Engineer: The target is a putative helix-turn-helix domain protein from Streptomyces, possibly just one domain of it. Its site spans several helices and the adjoining loops.

The target sequence: MNHSAWKTRRAKELADEETGLTPQAQQIYDETGLAIEIGRTVHRCRTELGWSQTELARRAGMTQPAIARLETSLTLPSTRTLLRVATALGQPLHITIGHAA

The starting antibody Fv: VH: QVQLVQSGAEVKKPGSSVKVSCKASGGNFKIALTHWVRQAPGQGLEWIGRIIPVLDLTNYNQKFKGRATITADKSTSTAYMELSSLRSEDTAVYYCARFIITEDSTETYWGQGTLVTVSS VL: QIQLTQSPSSLSASVGDRVTITCSASSSIDDIYWYQQKPGKAPKAWIYYTSNLESGVPSRFSGSGSGTDYTLTISSLQPEDFATYYCQQSDLDTSTFGGGTKVEIK

Modelled complex:
């Protein structure tokens, strides 16, 4: 490996540190965004069906406060919780790692 | 522990604009959601709007649409609210607030408030 | 846009009294939040998701309701409970506060 390629890689790593949040802060920020999107999606899906949080909770085998928490949470729910809620909503749960073709 | 610190009090003339800042420090969550709420002297709380910086999403109380602009800078953990075309009725304490909800808890943080006085 | 109407706007009560504050929504909502505010201070979160007490809130406080009608109840009023109480609702896009209920010493 030549010196030029190594220097270029190192410069990109340093630029990442200078352009934004630390890696840890960026991970929390990204996880929060995903959690909010999940909660908003659950809210939209159930309200389109005309369901209250209590009705979704009944169908998912959960409590109404757990659904309320899910719809407003800044932390990611478990895959088990997501599957339970998706099944209750009659929606497929798909998890993709990589590009969103 | 999240702490919200707002910019200082301002005295403004009618027709001008004011921009209030709200810097967050501490805690596990950065500028995920920031609400702006005001309270005129002797009056109740009035919601102005909210920003979700990670989604690039901003929503306003329709009463303030066209006059209020809410922005955020994630690198400094600071949210801003600008109100234009000020009137005497805009005299109020302006609060920023963050609602931090996790699977296990609900935490709400309020800034100390910024008094904006609009007088001729 | 949802409107929240609190009743009463103010009340006078003695220590030990049972106090009930109502919050009525213009259309059905999922949950209500309650805040306590003392003069010169920012509001404090008090009750979330209709009936859950925030940390440090005394058990004499309770919340209930569904649909359009919600209540905050203080079973035995204490000196530190004299304050103004606000209800709040939020949907995906907007939020609304009630007009407040001021609880004063008789």
């Amino acid at each position: 490996m030549n010196h030029s390629a190594w220097k270029t890689r190192r410069a990109k790593e340093l630029a990442d540190e200078e352009t934004g949040l630390t890696p840890q802060a960026q991970q929390i920020y990204d996880e929060t965004g995903l959690a909010i999107e999940i909660g908003r999606t659950v809210h939209r899906c159930r309200t389109e069906l005309g369901w209250s949080q209590t009705e979704l909770a009944r169908r998912a085998g959960m409590t109404q406060p757990a659904i309320a928490r899910l719809e407003t949470s800044l932390t990611l729910p478990s895959t088990r919780t997501l599957l339970r809620v998706a099944t209750a909503l009659g929606q497929p749960l798909h998890i993709t790692i990589g590009h969103a073709a | 522990q999240v702490q919200l610190v707002q910019s200082g009090a301002e005295v403004k003339k009618p027709g001008s604009s004011v921009k209030v800042s709200c810097k967050a420090s501490g805690g596990n969550f950065k500028i995920a959601l920031t609400h702006w709420v005001r309270q005129a002297p002797g009056q109740g709380l009035e919601w102005i709007g909210r920003i979700i910086p990670v989604l690039d999403l901003t929503n306003y109380n329709q009463k303030f649409k066209g006059r209020a602009t809410i922005t955020a800078d994630k690198s400094t953990s600071t949210a801003y609210m600008e109100l234009s075309s000020l009137r005497s009725e805009d005299t109020a304490v302006y609060y920023c607030a963050r609602f931090i909800i996790t699977e296990d808890s609900t935490e709400t943080y309020w800034g100390q408030g910024t008094l904006v006085t609009v007088s001729s | 846009q949802i409107q929240l109407t609190q009743s009463p706007s103010s009340l006078s009560a003695s220590v030990g009294d049972r106090v009930t504050i109502t919050c009525s929504a213009s259309s059905s909502i999922d949950d209500i939040y309650w805040y306590q505010q003392k003069p010169g201070k920012a509001p404090k979160a008090w009750i979330y998701y209709t009936s859950n007490l925030e940390s440090g809130v005394p058990s004499r406080f309770s919340g209930s309701g569904s649909g359009t009608d919600y209540t905050l109840t203080i079973s035995s009023l204490q000196p530190e409970d004299f304050a103004t109480y606000y209800c709040q609702q939020s949907d995906l896009d907007t939020s609304t506060f009630g007009g407040g209920t001021k609880v004063e010493i008789k």

Analyst: Every structure here is a computed model, and every verdict on binding is calculated rather than measured. H: and L: mark the heavy and light chains, each numbered sequentially, and target residues have no prefix.

Engineer: The first step is H:Pro53Ile in CDR-H2, where proline only grazes Tyr29. What happens?

Analyst: It ranks worse than the start and yields no reliable pose. Proline may matter more for shaping the loop than for touching the target.

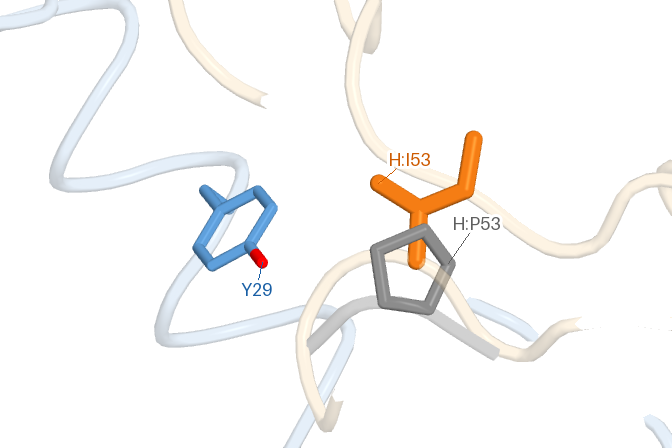
H:Pro53Ile is overlaid on the earlier pose near Tyr29, with the old side chain gray, the new one orange and target residues blue. Dashes in these pictures mark polar contacts in a single prediction; the text counts only contacts that most of the models share.

Engineer: Next door, H:Val54 packs against Tyr29 and Gly33 and makes a backbone hydrogen bond to Tyr29. What about H:Val54Asp?

Analyst: That substitution is predicted to be deleterious. The pose is uncertain, but burying a carboxylate against an aromatic ring is probably costly.

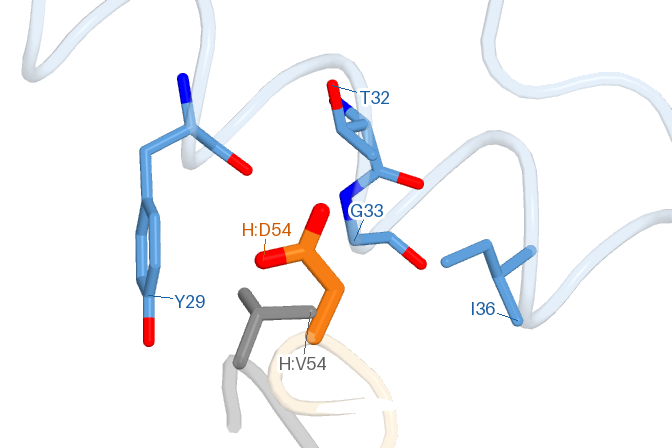
H:Val54Asp is overlaid on the earlier pose beside Tyr29, Thr32, Gly33 and Ile36.

Engineer: In the same loop, H:Leu55 rests on Ile36. How does H:Leu55Asn fare?

Analyst: It underperforms the start in silico, with no dependable placement. A short polar amide is presumably a poor partner for isoleucine.

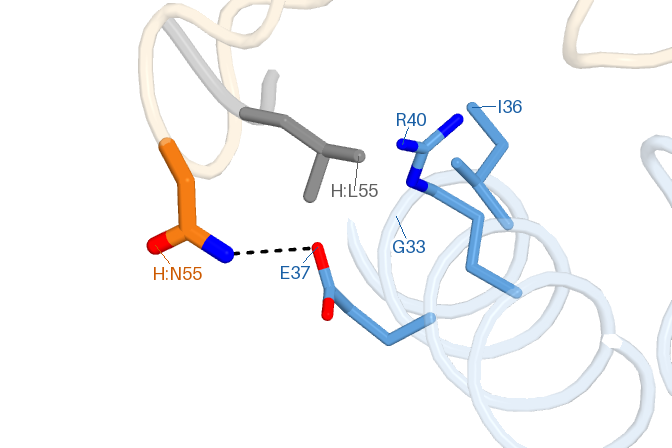
H:Leu55Asn is shown with Gly33, Ile36, Glu37 and Arg40.

Engineer: And H:Leu55Val, at that same Ile36 contact?

Analyst: It also ranks worse and lacks a trustworthy pose. Valine is hydrophobic but shorter, so reach may matter too.

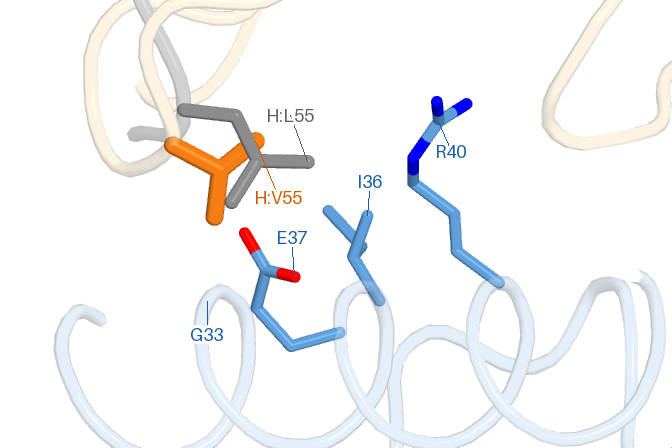
H:Leu55Val is shown with Gly33, Ile36, Glu37 and Arg40.

Engineer: H:Leu57, also in CDR-H2, just brushes Arg40. What does H:Leu57Val do?

Analyst: It is predicted to be harmful, so the start remains the current lead. No clear pose emerges, and leucine's faint contact doesn't explain the loss.

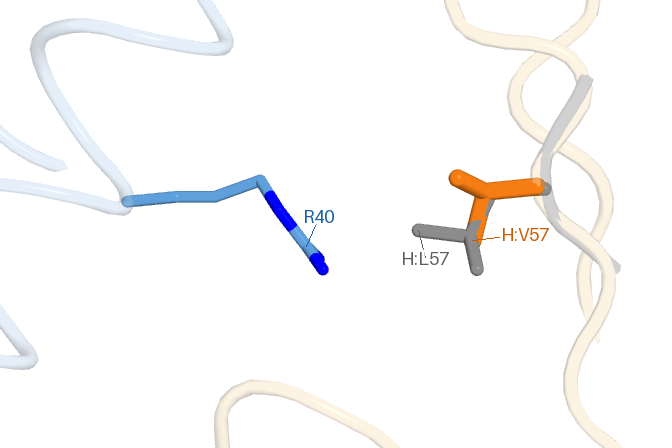
H:Leu57Val appears beside Arg40.

Engineer: In CDR-H3, H:Ile101 lies against Thr72 and Ser73, and its backbone hydrogen-bonds to that of Leu74. What about H:Ile101His?

Analyst: It is predicted to be neutral and is not kept. Histidine retains Thr72 and the backbone bond, while H:Asn28 gains packing with Ile28 and H:Ser75 with Gly20. These may offset the lost Ser73 contact.

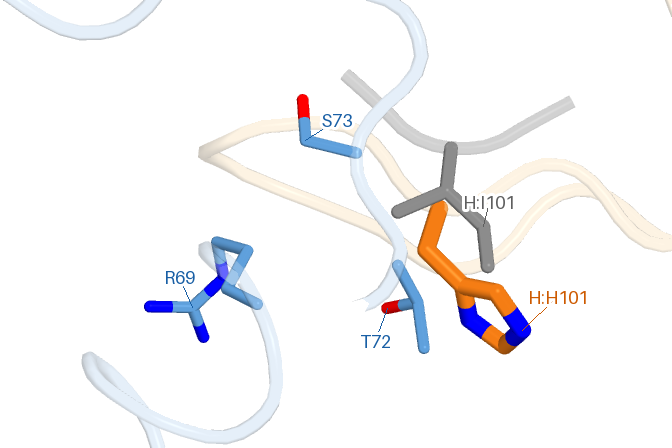
H:Ile101His appears with Arg69, Thr72 and Ser73.

Engineer: Back at the leucine that brushes Arg40, how does H:Leu57Asp do?

Analyst: It outperforms the start in silico and becomes the current lead. Aspartate forms a salt bridge with Arg9, and L:Leu92 gains packing against Thr72. An acid likely suits these arginine surroundings better than leucine or valine does.

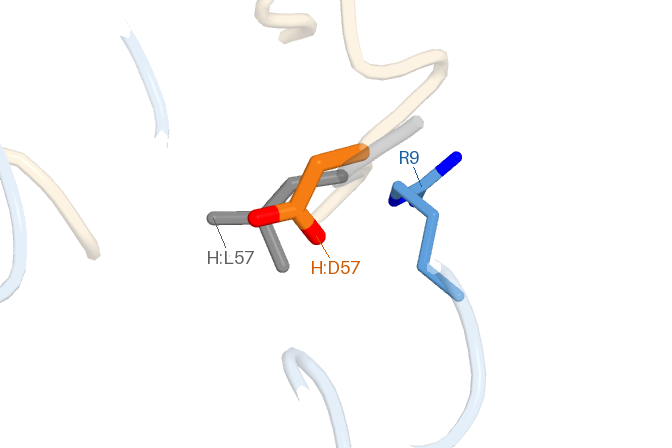
H:Leu57Asp is shown near Arg9, with the old binder overlaid on the new pose.

Engineer: H:Val54 now nestles against Ile28, Tyr29 and Thr32. What comes of H:Val54Met?

Analyst: It ranks far worse than the current lead and cannot be placed reliably. Together with the aspartate result, this suggests a snug spot for a compact, nonpolar side chain.

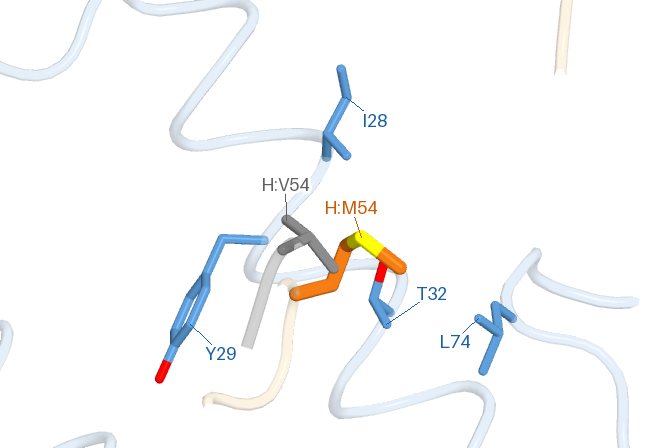
H:Val54Met is overlaid on the earlier pose among Ile28, Tyr29, Thr32 and Leu74.

Engineer: H:Lys30 in CDR-H1 has no consistent target contact. What about H:Lys30Leu?

Analyst: This step is predicted to be beneficial and is carried forward. Leucine meets Ala25 and Ile28, a nonpolar patch that plausibly prefers an uncharged neighbor. CDR-H3 contacts shift too: H:Ile101 gains Arg69 but loses its Leu74 backbone bond, H:Thr102 leaves Thr75, and H:Glu103 loses a backbone bond to Ser73.

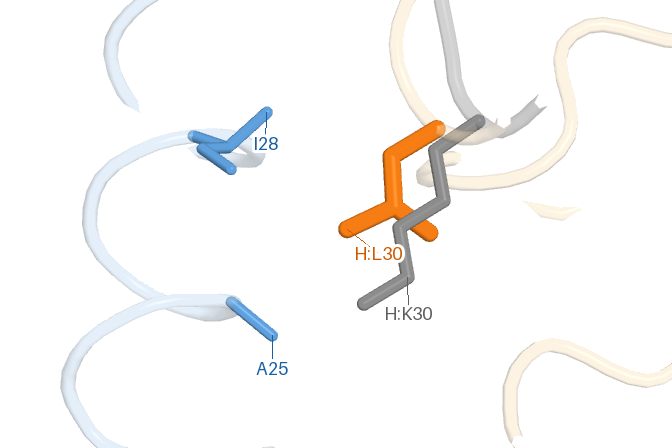
H:Lys30Leu appears with Ala25 and Ile28.

Engineer: H:Ile101 now packs against Arg69, Thr72 and Ser73, with a backbone hydrogen bond to Ser73. How does H:Ile101His fare in this setting?

Analyst: Here it underperforms the current lead in silico. Histidine only skims Arg69 and Thr72, H:Leu30 loses Ala25, and H:Glu103 loses its Pro77 packing and its backbone bond to Arg69. The loop may now depend more on isoleucine's packing, so a substitution tolerated in one background need not transfer to another.

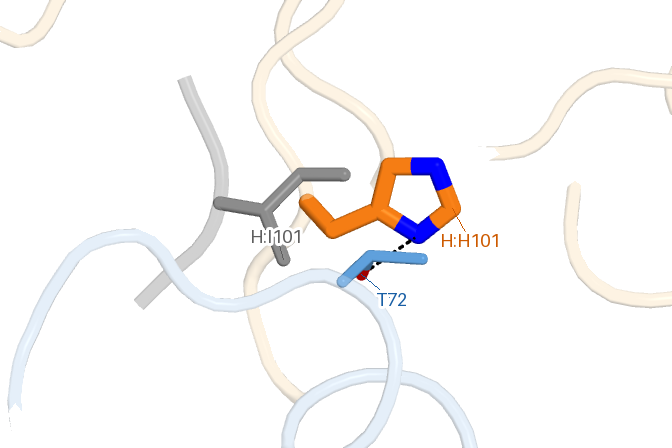
H:Ile101His is shown near Thr72, with the old binder overlaid on the new pose.

Engineer: In CDR-L3, L:Leu92 contacts Ile36 and Thr72. What does L:Leu92Arg do?

Analyst: It is predicted to be harmless, but leucine stays. Arginine packs against Ile36, Thr72 and Leu74 and hydrogen-bonds to the backbones of Ile36, Glu71, Thr72 and Ser73. Repulsion from nearby Arg40 and the cost of shedding water may cancel those gains.

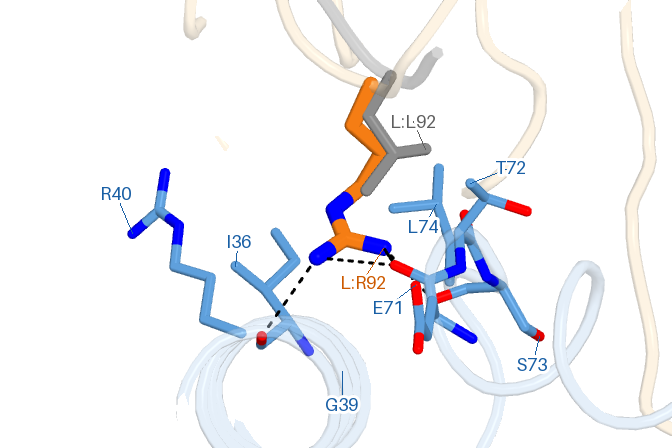
L:Leu92Arg appears among Ile36, Gly39, Arg40, Glu71, Thr72, Ser73 and Leu74.

Engineer: L:Asp31 in CDR-L1 makes only glancing contact with Gln53, Gln64 and Ala68. And L:Asp31Tyr?

Analyst: It ranks better and joins the current lead. Tyrosine packs against Gln53 and Ala68, its broad ring probably filling space that aspartate leaves open.

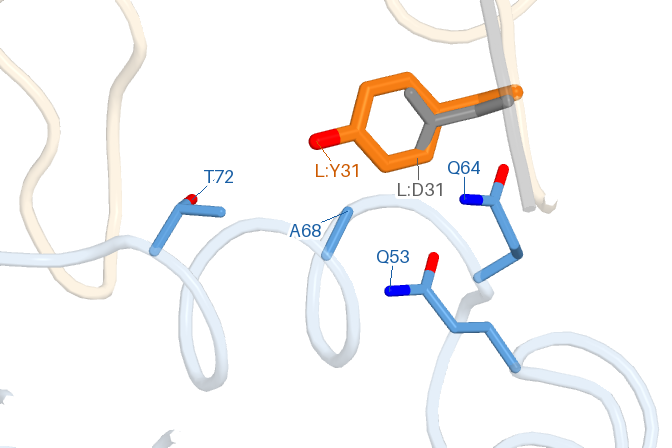
L:Asp31Tyr is shown with Gln53, Gln64, Ala68 and Thr72.

Engineer: With that ring against Gln53 and Ala68, what follows from L:Tyr31Leu?

Analyst: The change is predicted to be deleterious, so tyrosine stays. Like aspartate, leucine hardly reaches Gln53, Gln64 and Ala68, suggesting that size and shape count for more than hydrophobicity alone.

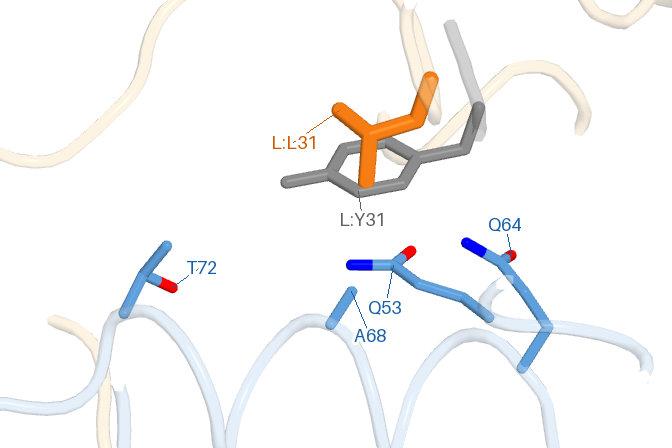
L:Tyr31Leu is shown with Gln53, Gln64, Ala68 and Thr72.

Engineer: In the current lead, H:Leu30 leans on Ile28. What about H:Leu30Gln?

Analyst: It ranks about the same and is not adopted. Glutamine keeps the Ile28 contact and H:Ile31 gains Thr75, while H:Leu33 loses Leu74 and H:Val54 loses Tyr29. An uncharged side chain that reaches Ile28 seems sufficient, even a polar one.

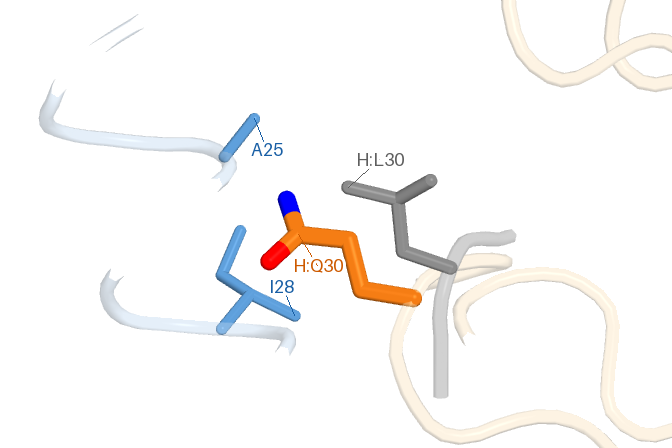
H:Leu30Gln appears with Ala25 and Ile28.

Engineer: H:Leu55 now sits against Tyr29 and Thr32. How does H:Leu55Ile compare?

Analyst: It is predicted to be neutral, and leucine is retained. Isoleucine preserves both contacts. A leucine-sized hydrophobe may be what matters, although the valine and asparagine results come from a different background.

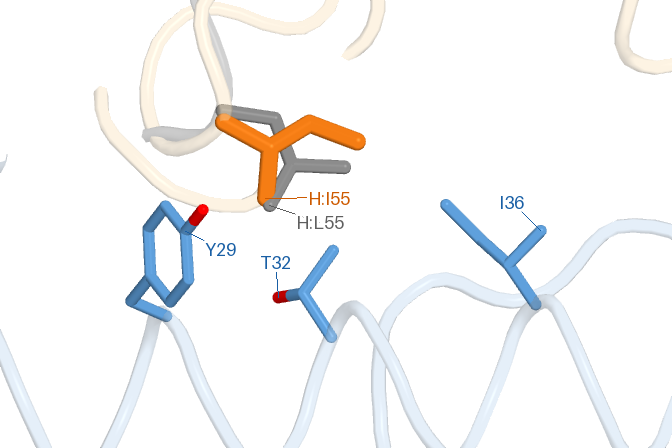
H:Leu55Ile appears with Tyr29, Thr32 and Ile36.

Engineer: Which design ranks highest overall?

Analyst: The one combining H:Leu57Asp, H:Lys30Leu and L:Asp31Tyr. It ranks far better than the start, and its interface is predicted with moderate confidence.

Its sequence: VH: QVQLVQSGAEVKKPGSSVKVSCKASGGNFLIALTHWVRQAPGQGLEWIGRIIPVLDDTNYNQKFKGRATITADKSTSTAYMELSSLRSEDTAVYYCARFIITEDSTETYWGQGTLVTVSS VL: QIQLTQSPSSLSASVGDRVTITCSASSSIDYIYWYQQKPGKAPKAWIYYTSNLESGVPSRFSGSGSGTDYTLTISSLQPEDFATYYCQQSDLDTSTFGGGTKVEIK

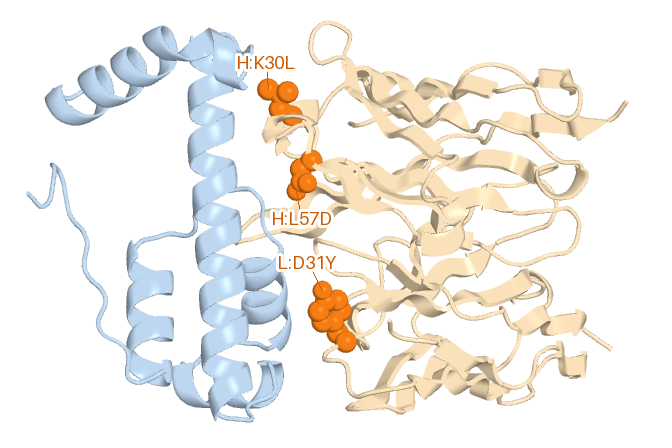
The whole final complex shows the target in pale blue, the binder in pale orange and side chains differing from the start as orange spheres.

Engineer: So what does this target want from a binder?

Analyst: Along the helix bearing Ile28, Tyr29 and Thr32, the predictions favor uncharged packing: leucine or glutamine at H:30, compact valine at H:54, and leucine or isoleucine at H:55, with proline kept at H:53. They favor isoleucine at H:101 against Arg69, Thr72 and Ser73, and tyrosine at L:31 against Gln53 and Ala68. Aspartate is preferred at H:57, though its Arg9 bridge is not among the final model's contacts.

Other modelled contacts are untested by substitution. L:Asp30 and L:Asp93 pair with Arg46 and Arg40, H:Glu103 hydrogen-bonds to Ser78 and Thr81, H:Leu33 and H:Ile52 cover Leu74, and L:Tyr49 lies across Pro65, Ala68 and Arg69.

The predictions disfavor an acid or a long side chain at H:54, shorter residues at H:55, valine at H:57, lysine at H:30, aspartate or leucine at L:31, and histidine at H:101 once isoleucine packs against Arg69. At L:92, leucine's simple packing ranks as well as arginine's added hydrogen bonds.